The target is a DUF7659 family protein from Pseudoalteromonas, possibly a single domain of it.

Target sequence: MSLQNYLNTPMGILYSEMGAFFSFSSEQFNKKKVENTIYVSLGAGLLVPKCNVKSFIEEFDKIKDAAIKQDIEDNGIDAIILRELSNYECFYTGEIEDCVEALKCYSITETQIYTVFNFHRE

Starting minibinder sequence: MEDDFFNEFDIIEFIMKNTKPTAEEKAKAAIYKEAMKKLEKELANALKELEKDGSEEVKRKIKKLGKLLMNYLISTIHFLKKLLENN

The predicted pose of the binder on its target:
Amino acid sequence: MSLQNYLNTPMGILYSEMGAFFSFSSEQFNKKKVENTIYVSLGAGLLVPKCNVKSFIEEFDKIKDAAIKQDIEDNGIDAIILRELSNYECFYTGEIEDCVEALKCYSITETQIYTVFNFHRE
Amino acid sequence: MEDDFFNEFDIIEFIMKNTKPTAEEKAKAAIYKEAMKKLEKELANALKELEKDGSEEVKRKIKKLGKLLMNYLISTIHFLKKLLENN
């Protein structure tokens, strides 16, 4: 139950279209690489052909924005906040920082998160 | 050696070397790189564990790391867009 539910399918298509893949070892890289292709790491094991990096960044951003929009339309802001507070165990720890980071891309403020957090503690 | 190959083709390092980043931008780049290195190691180890032990605990660990990976990719791609726009 997260943004990933909205990202999985379109991101899979993007990886395939751009020749991108994840690799965490030289063995994986050598199995998956295309000959005569220069790869660039975007971090966390994600490799993208250098010629596709700009397009990948642009398309990823569009997919992210569409996924966030769909999540908000389906669930609503308060339900999303409550979901992420639960996903990061904020009611257990008393700390919301992981939730704040997760919701920055939604333009959901720390104040909005605290409002939901405090309401559901009572 | 294997880790060195991936590090040499790191887009953050490439952009930082070919632009004039502010001190604040340099600090953010270091944070993202360190977070990504940690996540890469954790995920690589978990994938090795999965090969030996397909337990539900190992599967849950990989699922959690996948969520963290996506959060950091979103942040990294936003940071990269910002750097490219400023330079």
């Amino acid at each position: 139950m997260s943004l990933q539910n909205y990202l999985n399918t379109p991101m899979g298509i993007l990886y395939s279209e751009m020749g991108a893949f994840f690799s965490f070892s030289s063995e994986q890289f050598n199995k998956k690489k295309v000959e005569n292709t220069i790869y660039v790491s975007l971090g966390a094991g994600l490799l993208v052909p250098k010629c596709n990096v700009k397009s990948f960044i642009e398309e990823f951003d569009k997919i992210k924005d569409a996924a966030i929009k769909q999540d908000i339309e389906d669930n609503g802001i308060d339900a999303i906040i409550l979901r992420e507070l639960s996903n990061y165990e904020c009611f257990y720890t008393g700390e919301i920082e992981d939730c704040v980071e997760a919701l920055k891309c939604y333009s959901i403020t720390e104040t909005q998160i605290y409002t939901v957090f405090n309401f559901h503690r009572e | 050696m294997e880790d060195d190959f991936f590090n040499e083709f790191d887009i953050i390092e490439f952009i930082m070397k070919n632009t004039k980043p502010t001190a604040e931008e340099k600090a953010k780049a270091a944070i993202y790189k360190e977070a990504m290195k940690k996540l890469e190691k954790e995920l690589a180890n978990a994938l090795k564990e999965l090969e030996k032990d397909g337990s539900e605990e190992v599967k849950r660990k990989i699922k959690k790391l996948g969520k963290l990976l996506m959060n950091y990719l979103i942040s990294t791609i936003h940071f990269l867009k910002k750097l490219l726009e400023n330079n």

Every structure and binding outcome here is a computational prediction, with no measurement behind it.

The first step, M36Y in the binder's second helix, ranks worse than the starting design, which remains the baseline. Tyr36 lies against the target's Gly43 and Ala44, just as Met36 does. The rigid ring may suit these small residues less than a flexible chain, but the contacts show no clear cause.

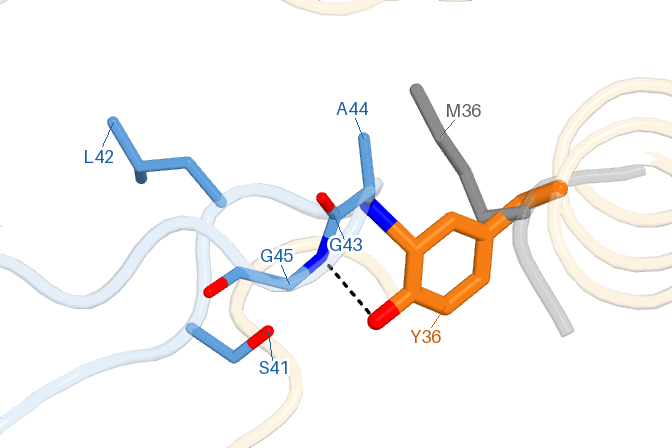
M36Y beside target residues Ser41 to Gly45, with the old side chain gray, the new one orange and the target blue. Throughout, dashed lines are the polar contacts of just the one model drawn; the text goes by what most predictions agree on, which may be fewer bonds.

Step 2 combines E40Q in the second helix with L73A in the third, and predicted binding is unchanged. Binder Gln40 loses the hydrogen bonds that glutamate makes to the backbone of target Ala44 and Gly45, while Ala73 gives up leucine's contacts with target Phe22 and Leu46. New hydrophobic contacts from binder Ile11 and Phe14 may compensate. Neither mutation is kept.

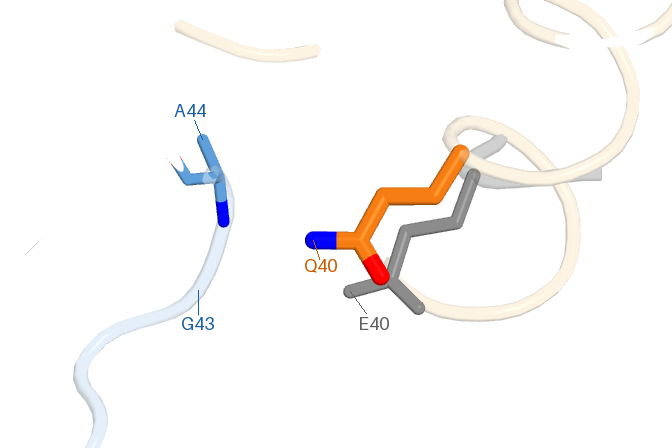
E40Q near target Gly43 and Ala44, with the old binder superposed on the new pose.

In step 3, N71D in the third helix is predicted to be tolerated. Aspartate, similar in shape to asparagine, keeps the hydrogen bond to target Tyr88 and also touches target Ala102. The added charge brings no evident benefit, and the baseline stands.

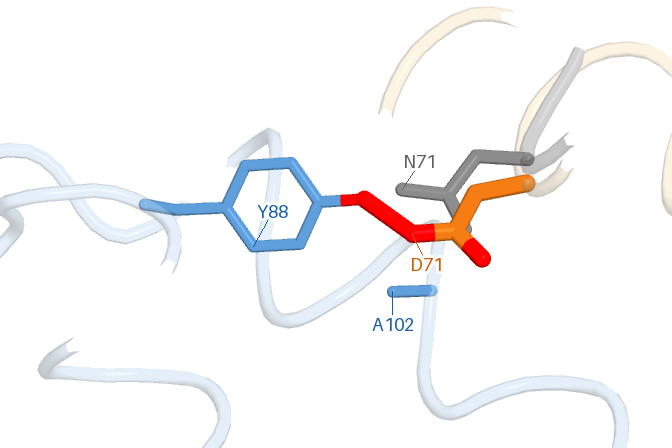
N71D with target Tyr88 and Ala102.

Step 4 introduces L43W and I74W, and the design ranks about the same. Binder Trp43 meets target Phe24 as leucine does. Trp74 stays against target Phe60 and Lys64, exchanging Cys105 for Leu3 and Leu7, while binder Asn71 loses its hydrogen bond. Both sites appear to have room for a large ring, but the pair is not retained.

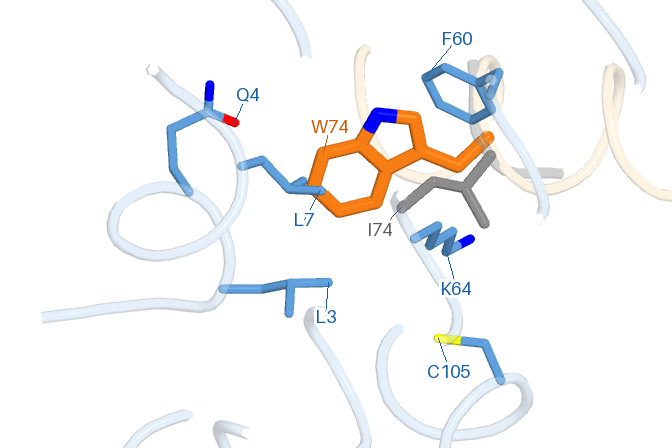
I74W among target Leu3, Leu7, Phe60, Lys64 and Cys105.

With F9M in the first helix, step 5 leaves computed binding level and the baseline in place. Binder residue 9 hydrogen-bonds to target Ser41 through the backbones of both, an interaction that methionine can make as readily as phenylalanine.

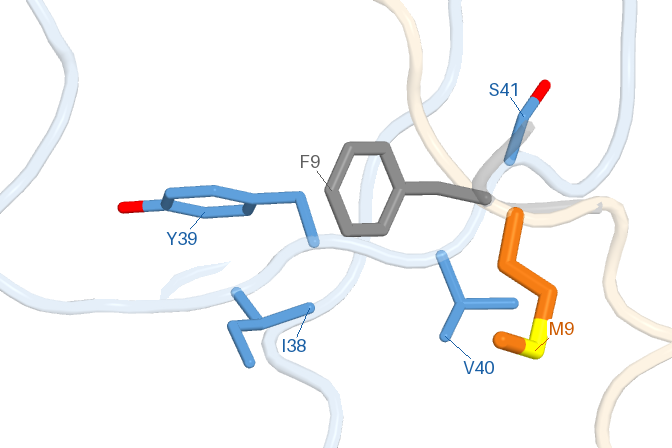
F9M alongside target residues Ile38 to Ser41.

Step 6 tests E40Q alone, with no change in predicted binding. Binder Gln40 rests against target Phe24, Ala44 and Gly45 without glutamate's hydrogen bonds to the backbone. Those bonds thus seem dispensable in this design, although Glu40 stays.

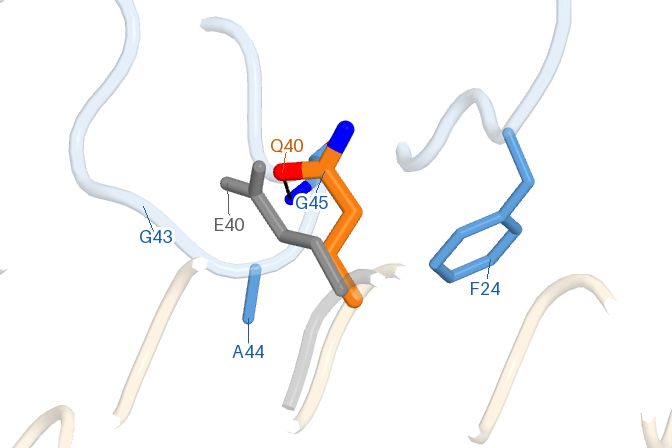
E40Q with target Phe24, Gly43, Ala44 and Gly45.

Step 7 pairs L47F with L73P, and the design ranks far worse. No reliable binding pose emerges, so new contacts cannot be assigned. In the baseline, binder Leu47 only grazes target Phe24, whereas Leu73 meets target Phe22 and Leu46. Proline lacks a backbone amide hydrogen and could disrupt the third helix, but its effect is not separated from that of Phe47. Both are discarded.

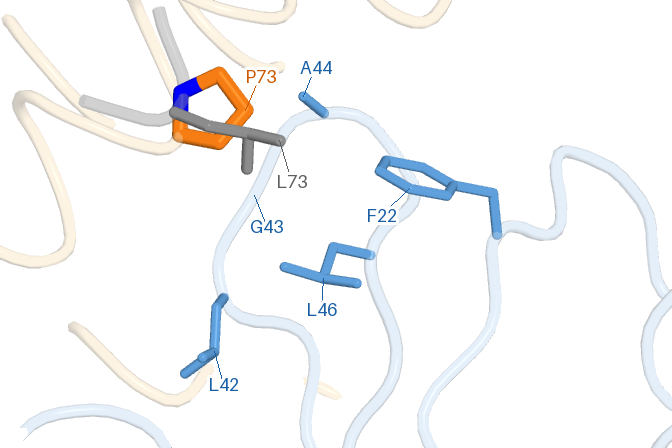
The L73P site with target Phe22, Leu42, Gly43, Ala44 and Leu46.

Computed binding goes up in step 8 with K81R, in the third helix. Arginine preserves lysine's salt bridge to target Asp61 and its contact with target Ile57, and its broad guanidinium group may hold the carboxylate better. Nearby, binder His78 now meets target Asp61 and binder Leu84 meets target Ile57. This design becomes the baseline.

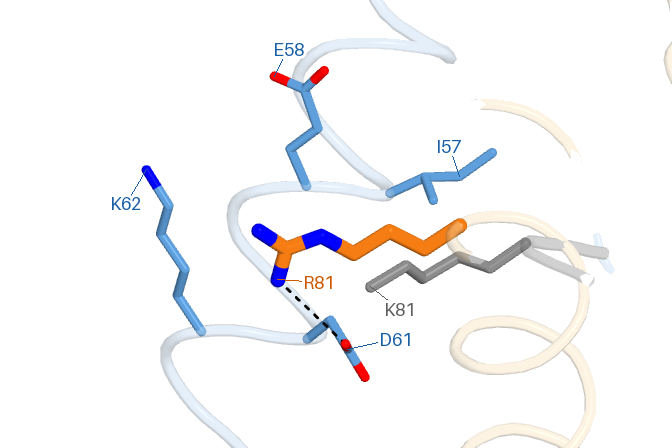
K81R with target Ile57, Glu58, Asp61 and Lys62.

In step 9, F5Y and F9I together leave predicted binding unchanged. Tyr5, in the binder's N-terminal loop, retains contact with target Phe29 but not Leu47. Ile9 keeps target Ile38, loses Val40 and forms backbone hydrogen bonds with target Tyr39 and Ser41. The exchanges may balance out, and neither mutation is adopted.

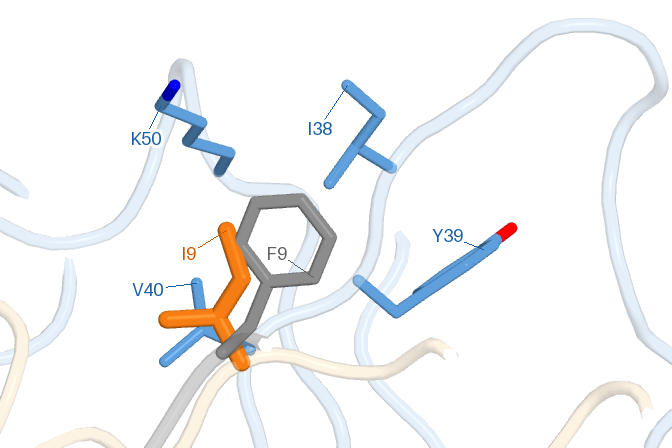
F9I with target Ile38, Tyr39, Val40 and Lys50.

Step 10 makes F5N and L68I, and the modelled interface deteriorates. The small, polar Asn5 abandons phenylalanine's hydrophobic contacts with target Phe29 and Leu47. In the third helix, the β-branched Ile68 scarcely reaches target Tyr88 and Asp98, which leucine lies against. Either loss could be responsible, and both mutations are dropped.

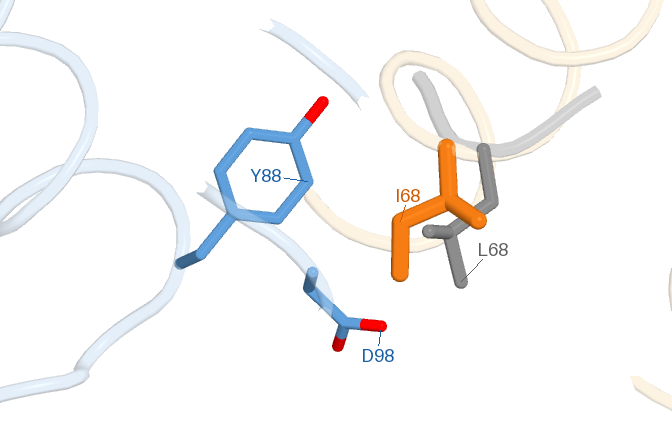
L68I with target Tyr88 and Asp98.

The E2M and L69F mutations of step 11 are predicted to be tolerated. Binder residue 2 goes from brushing target Ser26 to making no lasting contact. Phe69 extends leucine's contact with target Ala44 to Gly43, but binder Leu73 loses target Ala44 and Leu46, perhaps cancelling any gain. The baseline is retained.

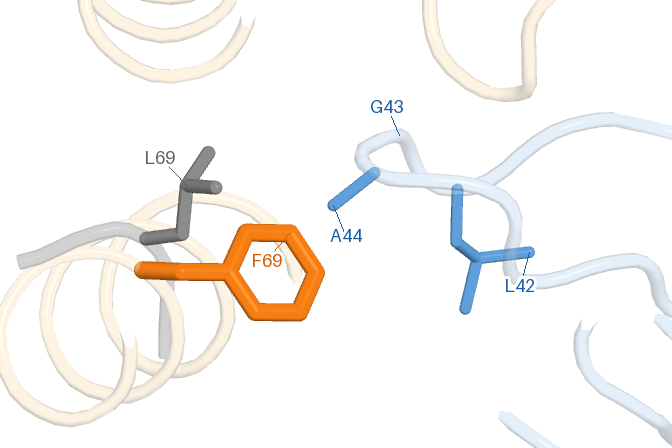
L69F beside target Leu42, Gly43 and Ala44.

Step 12 introduces E8I in the first helix, and predicted binding is improved. Binder Glu8 has no persistent partner, whereas Ile8 lies against target Leu42 and forms a backbone hydrogen bond with target Ser41. Binder Phe6 also bonds to the Ser41 backbone, while Ile11 ceases to. The binder appears to shift along this target strand, plausibly because a hydrophobic side chain suits Leu42. Ile8 joins the baseline.

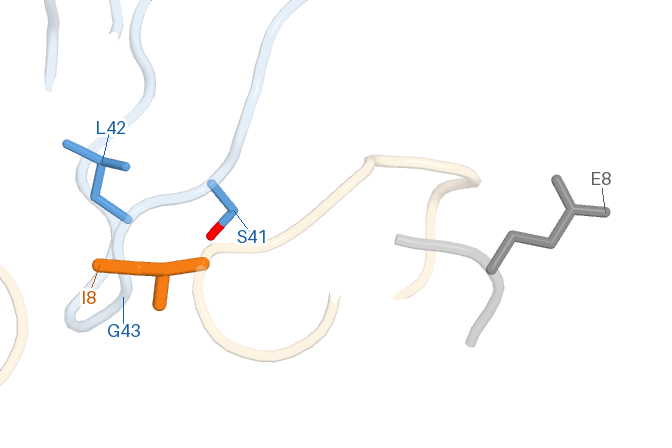
E8I beside target Ser41, Leu42 and Gly43, with the old binder superposed on the new pose.

With K37A and Y72L in step 13, the design ranks better. Binder residue 37, in the second helix, stays clear of the target, and Leu72, in the third, loses tyrosine's contact with target Glu101. Binder Met36 regains target Ala44, but the contacts do not readily explain the result. Both new residues favor helices and might stabilize the fold, though neither is tested alone. The pair is carried forward.

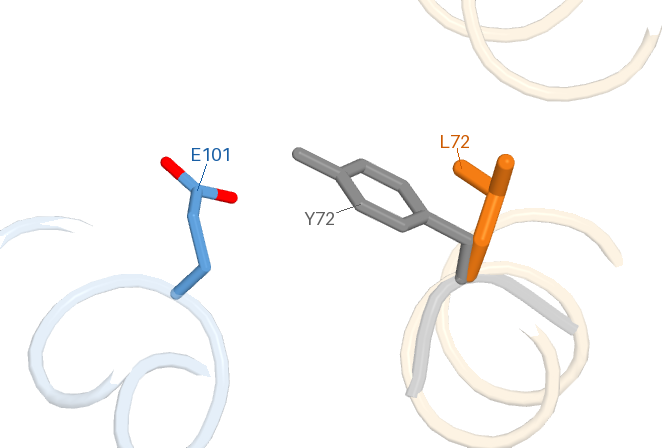
Y72L with target Glu101.

In step 14, N7P lowers computed binding. Asn7, in the binder's N-terminal loop, sits against target Ser41, while proline only skims Val40 and Ser41. Its constrained backbone may fit poorly beside the strand, and new contacts from binder Asp4, including a salt bridge to target Lys33, do not make up the difference. Asn7 is kept.

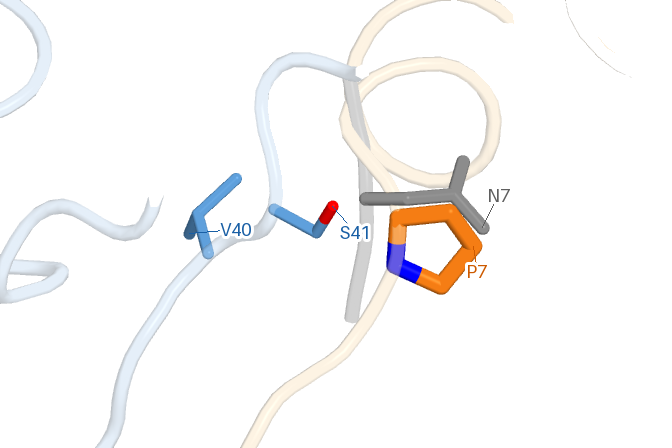
N7P with target Val40 and Ser41.

Step 15 combines N71A and H78Y, and predicted binding is sharply reduced. Binder Ala71 cannot make asparagine's hydrogen bond to target Tyr88. Tyr78 loses histidine's hydrogen bond to target Asp61 and only brushes target Lys64. Losing polar anchors along the third helix is a plausible cause, although the Tyr88 bond also disappears in step 4 without a net cost. Neither mutation is isolated, and neither is kept.

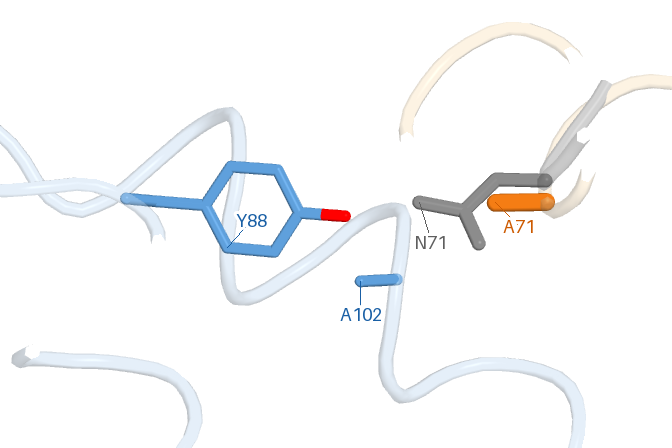
N71A with target Tyr88 and Ala102.

L73W, in step 16, is predicted to be severely damaging. In the baseline, binder Leu73 nestles against target Leu42, Gly43, Ala44 and Leu46. Tryptophan instead touches target Phe60 and hydrogen-bonds to the Leu42 backbone, while binder Met36 loses target Gly43 and Ala44. Since alanine is tolerated in step 2, excess bulk is a likelier cause than the absence of leucine itself. The baseline stands.

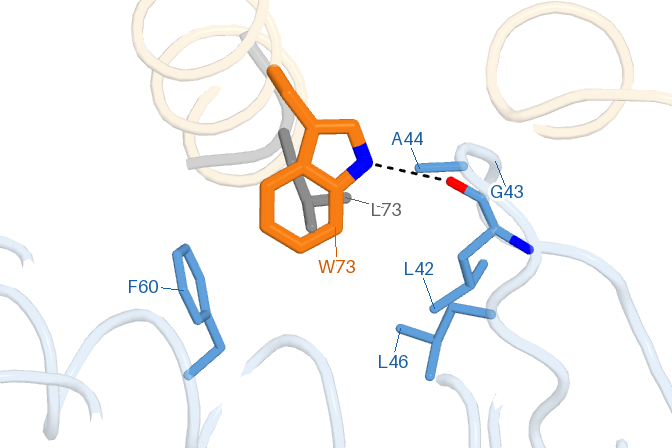
L73W among target Leu42, Gly43, Ala44, Leu46 and Phe60.

Step 17 makes L80R in the third helix, and computed binding goes down. Arginine still touches target Ile57, but brings a charge to a hydrophobic contact. Binder Arg81 also comes close to the like-charged target Lys64, and binder Lys64 loses its salt bridge to target Asp98. These changes may account for the decline, and Leu80 is retained.

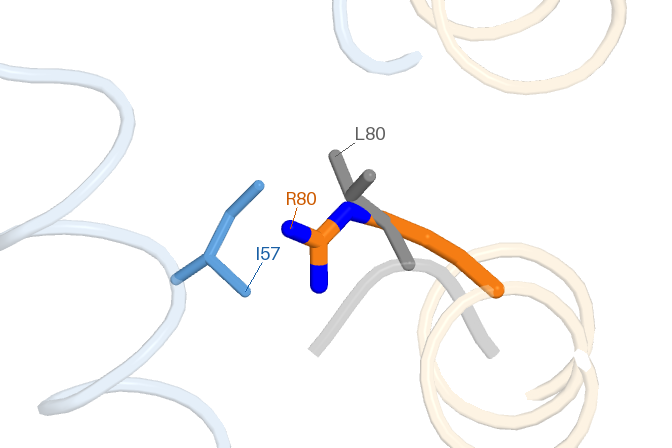
L80R with target Ile57.

The best design is that of step 13, carrying E8I, K37A, Y72L and K81R. It ranks far better than the starting design, and its interface is predicted with confidence.

Final sequence: MEDDFFNIFDIIEFIMKNTKPTAEEKAKAAIYKEAMAKLEKELANALKELEKDGSEEVKRKIKKLGKLLMNLLISTIHFLRKLLENN

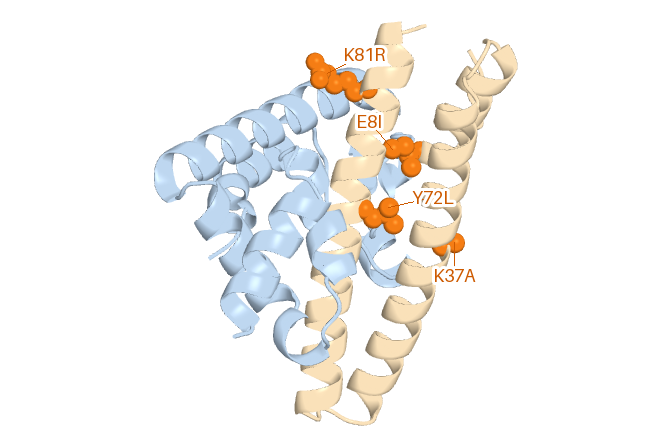
The final complex, with the target pale blue, the binder pale orange and the mutated side chains as orange spheres.

Against this target, the predictions favor backbone hydrogen bonds from binder residues 6 and 8 to target Ser41, with a hydrophobic residue such as Ile8 beside target Leu42. Around target Gly43 and Ala44, they favor the moderately sized binder residues Met36 and Leu73. Binder Leu43 and Leu47 cover target Phe24, while Ile74, Ile77 and Leu80 supply nonpolar partners for target Phe60 and Ile57. Among polar contacts, the models prefer binder Arg81 to lysine opposite target Asp61, and support keeping His78 beside it and asparagine or aspartate at binder position 71 facing target Tyr88.

The predictions argue against tyrosine at binder position 36, tryptophan at 73, arginine at 80 and proline at 7. Proline at 73, asparagine at 5, isoleucine at 68, alanine at 71 and tyrosine at 78 are also suspect, although each appears only alongside another mutation.